Review of a minibinder against a Nocardioides NarL/FixJ family response regulator

The target was a DNA-binding response regulator of the NarL/FixJ family from Nocardioides, and the sequence used may cover only one domain of it.

Target sequence: MIRVVIADDHVLVRMGIGTILGEQRDITVCGSAGTGEDAVALARTLAPDVVLLDLSMPGCGGLAAAAEIVAANAGVHVLVHTCHGAPALIRAALAVGATGYLFKGADAGQIVDAVRAVHRGDVWLCPAAATALADDLLIEDSRPPRNRGGRPRHRRGPWVRRPTR

The site lay along a largely hydrophobic helix near the target's N-terminus, the loop leading into it, and a neighboring loop and helix. The binder was a helical protein of 80 residues.

Starting binder sequence: SRLNHILFLMMERVAEAMDEYYDPEEKKEKEEKLEKYFKKLKEAEDEEEFKEILEEILEKLKDEDLQIMFIILEVFLEEL

All structures and binding effects described here were computed, not measured. Each variant was built on, and compared with, the best design up to that point, called the parent sequence. Residues are the binder's unless marked as the target's.

1. N4D/D19E changed two polar residues in helix 1. N4 had rested against target T19 and E23 and hydrogen-bonded to E23, while D19 had hydrogen-bonded to target H10. For this variant, predicted binding deteriorated sharply. No reliable bound arrangement emerged. Aspartate may have been repelled by target E23, and the longer glutamate may have overshot target H10, but the two effects could not be separated.

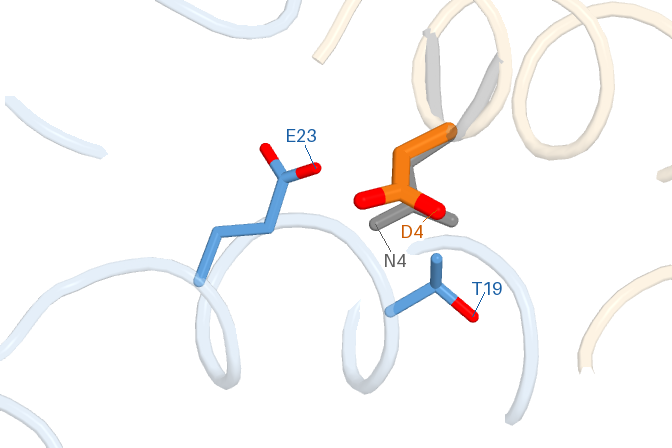
N4D near target T19 and E23, with the variant laid onto the earlier design's pose; in the close-ups the old side chain is gray, the new one orange and target residues blue. These views use one predicted model apiece and draw its polar contacts as dashes; the text follows the consensus of the predictions, so the two can differ.

2. M18L replaced a helix 1 methionine that had no stable contact with the target. In silico, affinity improved over the parent sequence. L18 only grazed target L12, and a salt bridge appeared between K27 and target D9. Leucine is less flexible than methionine and may have steadied the binder beside the interface. M18L was carried forward.

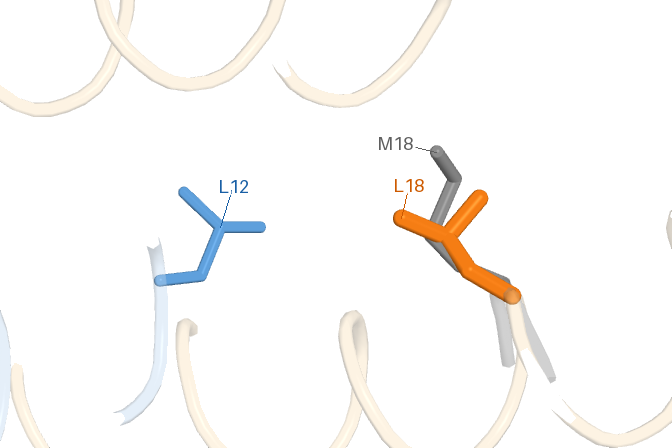
M18L with target L12.

3. E31Y put an aromatic ring in helix 2, where the glutamate had lain against target V11. The predicted effect was strongly unfavorable for binding. The variant could not be placed reliably on the target. Tyrosine may have fitted poorly at the start of the target helix, and it lacks glutamate's charged tip.

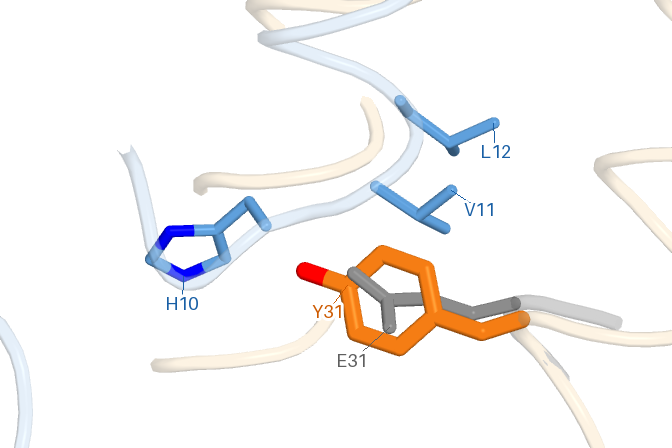
E31Y with target H10, V11 and L12.

4. F8L shrank the helix 1 side chain that had covered target G16, I17, I20 and I111. Its effect on modelled binding was detrimental. L8 kept the first three partners but lost target I111, and a new contact between F38 and target M15 did not compensate. Having no side chain, target G16 leaves a hollow that the phenyl ring probably filled better.

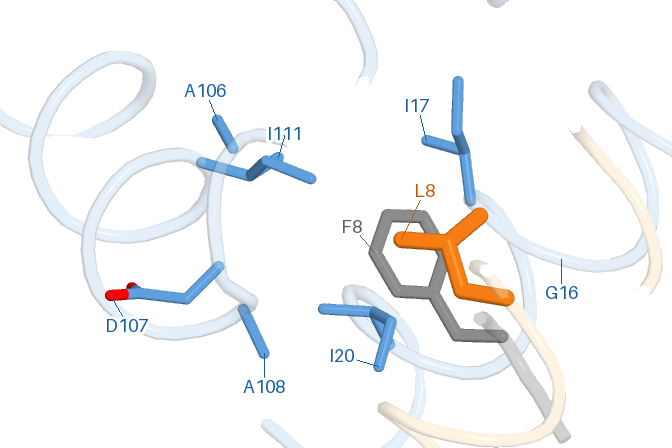
F8L with target G16, I17, I20 and I111.

5. H5R/E16A altered two helix 1 positions. H5 had brushed target I20, D107 and A108, and E16 had made no lasting contact. I read the prediction as a gain for binding. R5 only skimmed target I20, while A16 lay against W159 in the target's C-terminal tail. That contact or alanine's preference for helices may have helped, but neither mutation was tested alone. Both entered the parent sequence.

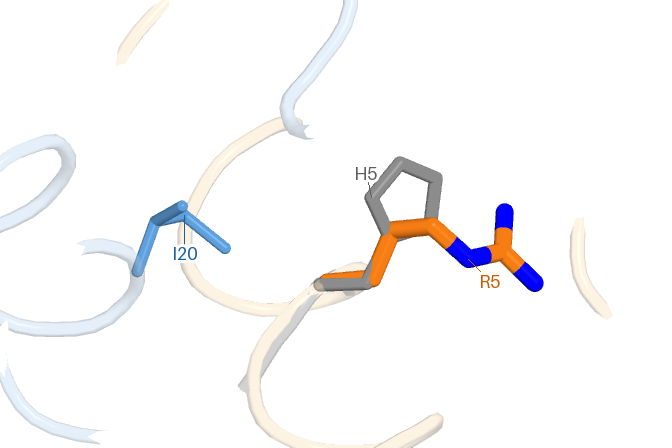
H5R near target I20, with the old binder laid onto the new pose.

6. M11G removed a helix 1 side chain that had stretched across target L12, M15 and G16. Binding of this variant was predicted to weaken. G11 made only glancing contact with target L12 and V13. The mutation probably uncovered hydrophobic surface, and glycine may also have loosened the helix.

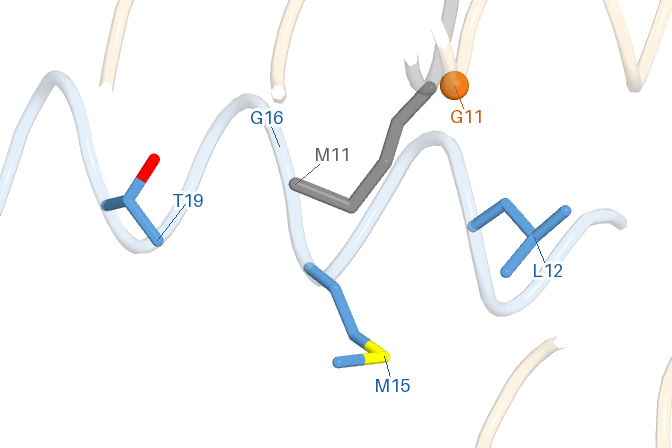
M11G with target L12, M15, G16 and T19.

7. K60D/D65R reversed two charges, in helix 3 and a loop, at positions without steady target contacts. Computed affinity fell far below that of the parent sequence. Neither new residue engaged the target, yet K27 lost its salt bridge to target D9, and E31 lost packing against target H10 and L12. An indirect effect on the binder's fold was possible, but local contacts did not explain the result.

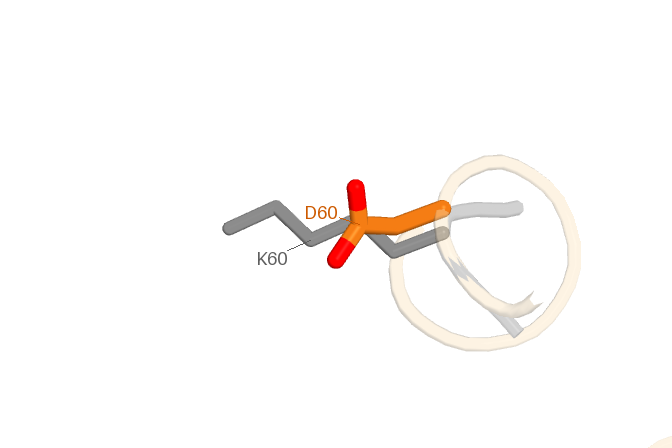
K60D, with no target residue close enough to be drawn.

8. K62E reversed the charge of a helix 3 lysine that had no persistent target contact. The modelled effect was about neutral for binding. E62 did not engage the target either, which suggested that its charge mattered little. The parent sequence was retained.

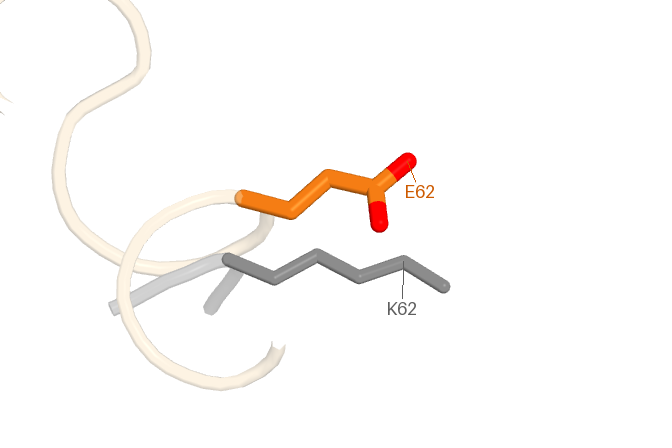
K62E, with no target residue near enough to show.

9. F8L/M11G combined mutations at the residues covering target G16, I17, I20 and I111 (F8) and target L12, M15 and G16 (M11). The effect on predicted binding was severely detrimental. L8 again missed target I111, and G11 hardly reached target L12 and V13. Packing also disappeared between D19 and target H10 and between E31 and target L12. Thinning both central side chains probably unsettled the interface around them.

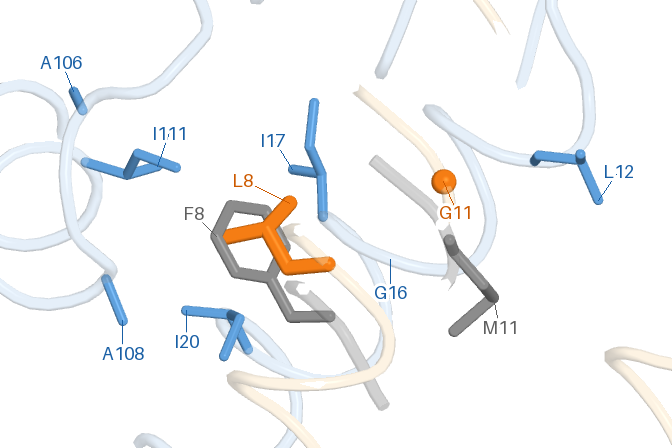
F8L/M11G with target L12, G16, I17, I20 and I111.

10. D19N substituted an amide for the carboxylate that had hydrogen-bonded to target H10. As I read the prediction, this was a large loss for binding. N19 still touched target H10, but without the hydrogen bond. The K27 salt bridge and E31's packing against target H10 and L12 also went. With the shape almost unchanged, the likely cause was losing a charged acceptor for the histidine.

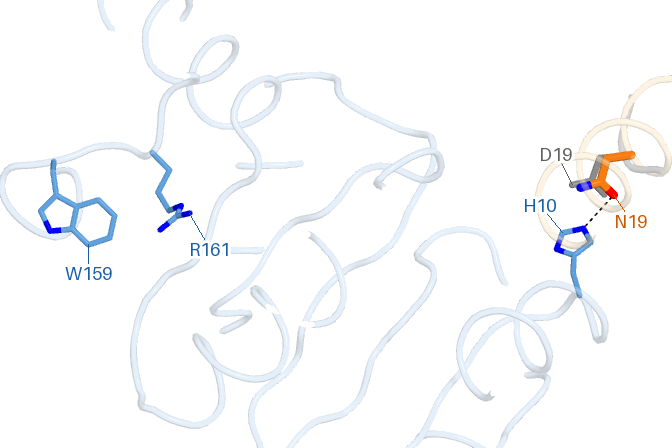
D19N with target H10, W159 and R161.

11. E31H replaced a glutamate that, in the current parent sequence, contacted target H10, V11 and L12 and hydrogen-bonded to H10 and the backbone of V11 and L12. For this variant, binding was expected to deteriorate greatly. H31 touched the same residues but made none of the hydrogen bonds, and the K27 salt bridge was lost. Backbone NH groups at the start of a helix lack partners, so the carboxylate had probably capped the target helix in a way histidine could not.

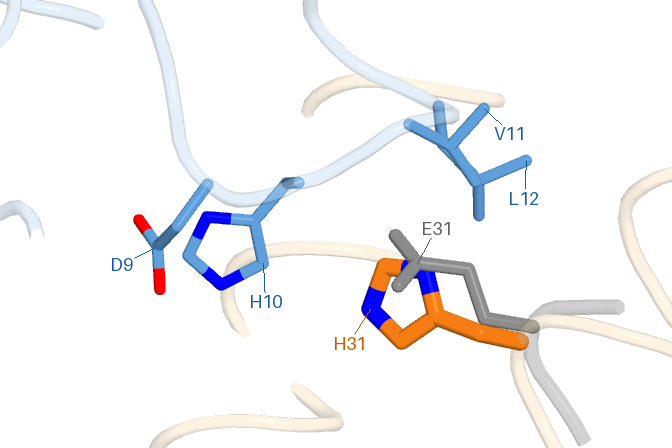
E31H with target D9, H10, V11 and L12.

12. F8L/V14T changed F8, on the target patch from G16 to I111, together with V14, which had leaned on target L12. In silico, affinity declined relative to the parent sequence. L8 once more fell short of target I111, T14 kept its contact with target L12, and binder E12 gained one with target K104. F8L alone had produced a similar decline, so no clear effect could be assigned to V14T.

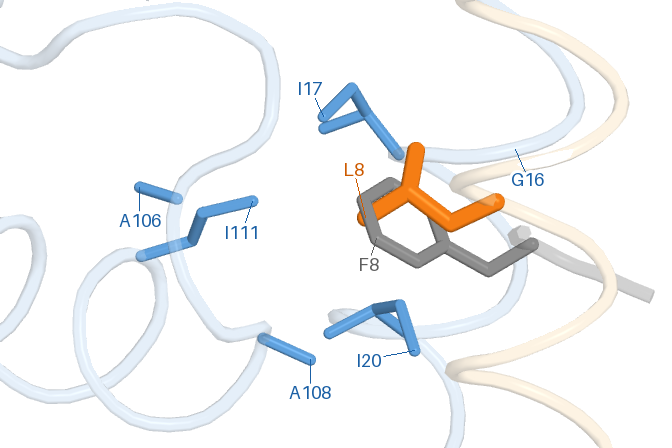
F8L with target G16, I17, I20 and I111.

13. I6M/A16E changed I6, which had no regular target contact, and restored glutamate where A16 had met target W159. The computed effect was unfavorable for binding. Neither new residue held a contact with the target. This fitted a benefit from alanine at position 16, although I6M could have contributed by disturbing the binder's own packing.

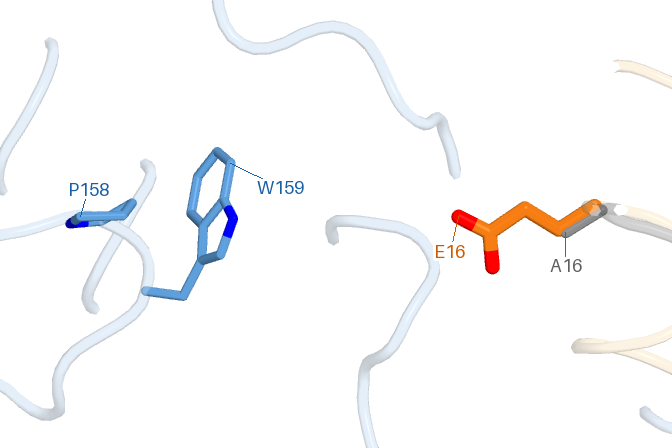
A16E with target P158 and W159.

14. E31A/K42S shortened two helix 2 residues. E31 had bonded to target H10 and the backbone of V11 and L12, and K42 had lain against target T19. The effect on modelled binding was highly detrimental. A31 scarcely met target V11 and L12, S42 had no steady partner, and the K27 salt bridge vanished. Losing the helix cap probably mattered, but the share due to K42S remained unknown.

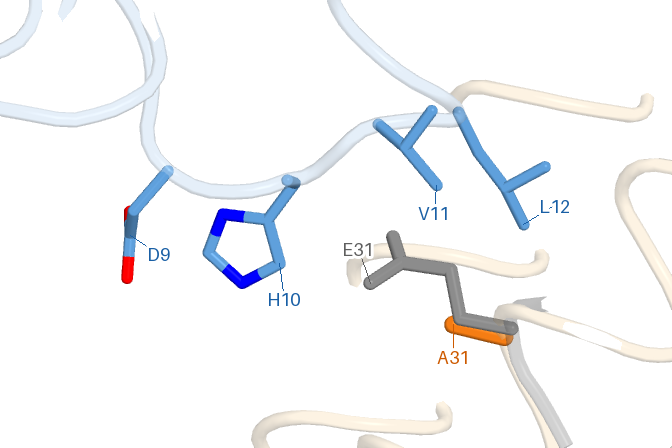
E31A with target D9, H10, V11 and L12.

15. E31G removed the side chain that had hydrogen-bonded to target H10 and capped the target helix. I took the prediction as a loss for binding. G31 retained only faint contact with target V11 and L12, again pointing to the missing carboxylate. The contacts did not clearly explain why glycine cost less than tyrosine or histidine.

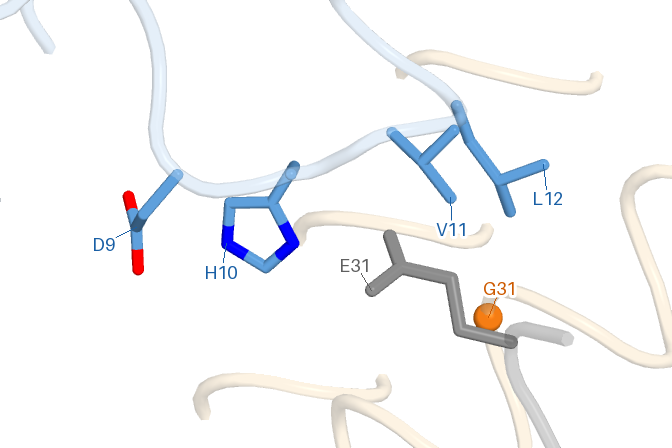
E31G with target D9, H10, V11 and L12.

16. E31V placed a branched hydrophobic residue where the glutamate had engaged target H10, V11 and L12. Predicted binding of this variant worsened drastically. V31 just brushed target H10 and V11, and the K27 salt bridge was absent. Despite the hydrophobic neighbors, this position appeared to need hydrogen bonding that valine cannot supply.

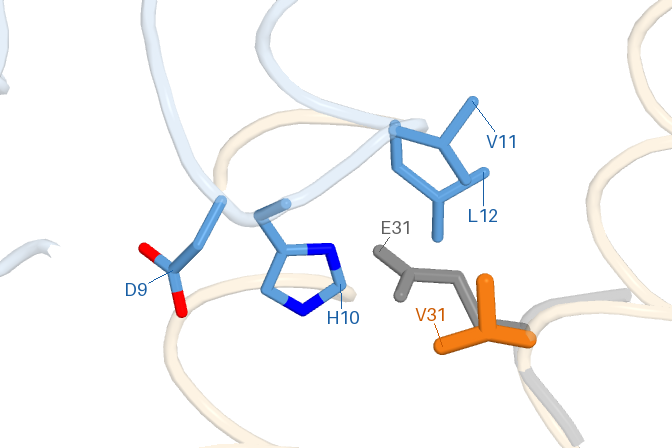
E31V with target D9, H10, V11 and L12.

17. K27A truncated the helix 2 lysine that had formed the salt bridge with target D9 and touched target H10. Computed affinity rose above that of the parent sequence. A27 had no stable target contact, and binder E12 lost a hydrogen bond to the backbone of target G105, so the contacts did not explain the gain. Exposed salt bridges often contribute little, and alanine may have stabilized the helix. The loss of this bridge in earlier variants was therefore probably a symptom rather than a cause. K27A was carried forward.

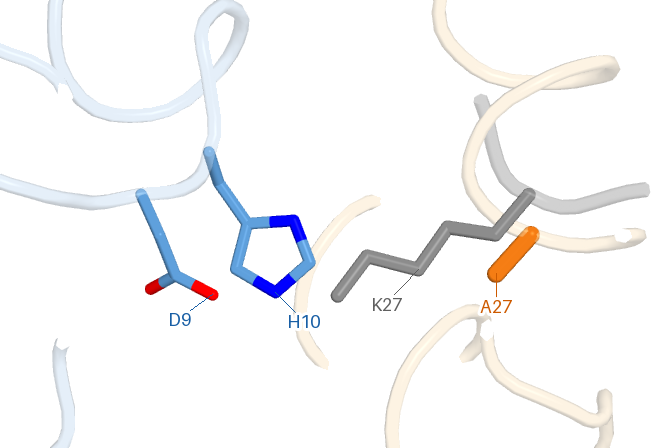
K27A with target D9 and H10.

18. F8I exchanged the ring spanning target G16, I17, I20 and I111 for a β-branched side chain. The predicted effect was very unfavorable for binding. No dependable complex was obtained. Like leucine, isoleucine probably lacked the reach for this patch, and branching close to the backbone may have worsened the fit.

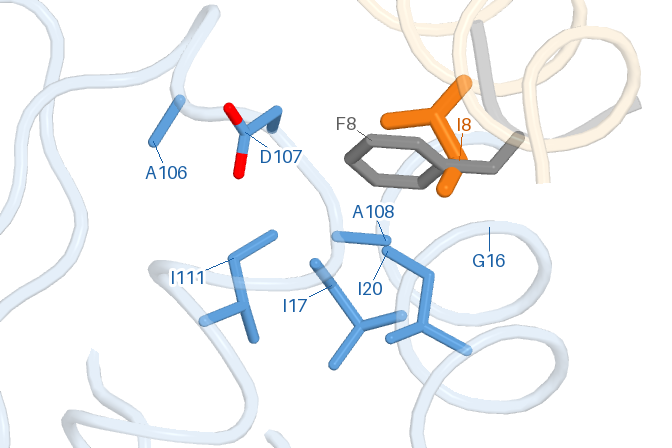
F8I with target G16, I17, I20 and I111.

The best design overall came from variant 17 and carried H5R/E16A/M18L/K27A. It was predicted to bind far better than the starting design, with a confidently modelled interface. In that model R5 rested on target A108, and the contact between A16 and target W159 was no longer evident.

Final binder sequence: SRLNRILFLMMERVAAALDEYYDPEEAKEKEEKLEKYFKKLKEAEDEEEFKEILEEILEKLKDEDLQIMFIILEVFLEEL

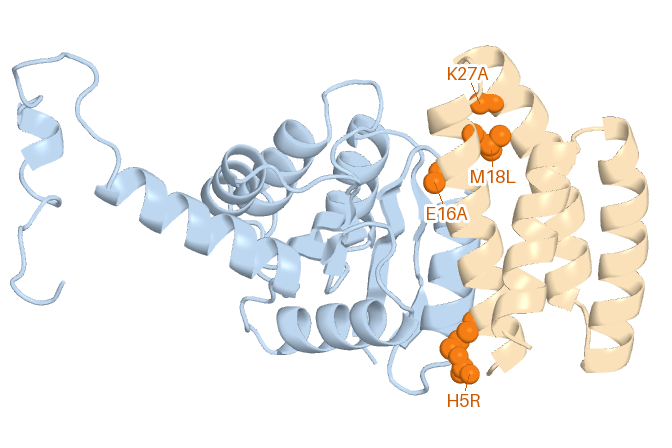
The final complex, with the target pale blue, the binder pale orange and side chains that differ from the start shown as orange spheres.

For this target, the predictions favored a hydrophobic center with precisely placed acids at one end. Position 8 did best with phenylalanine reaching across target G16, I17 and I20 to I111, and position 11 with methionine over target L12, M15 and G16. Position 19 favored aspartate for its hydrogen bond to target H10. At position 31, glutamate, bonded to target H10 and the backbone of V11 and L12, outperformed every replacement tried. S1 and N4 bonded to target E23, and V14, A15, E35, F38, K39 and K42 completed the interface, although none of these was tested alone.

The predicted gains came at the edges, from leucine at 18, alanine at 27, and arginine at 5 paired with alanine at 16. The predictions argued against shrinking positions 8 or 11, removing the carboxylates at 19 or 31, and introducing the pairs N4D/D19E or K60D/D65R. They gave no reason to preserve the salt bridge to target D9.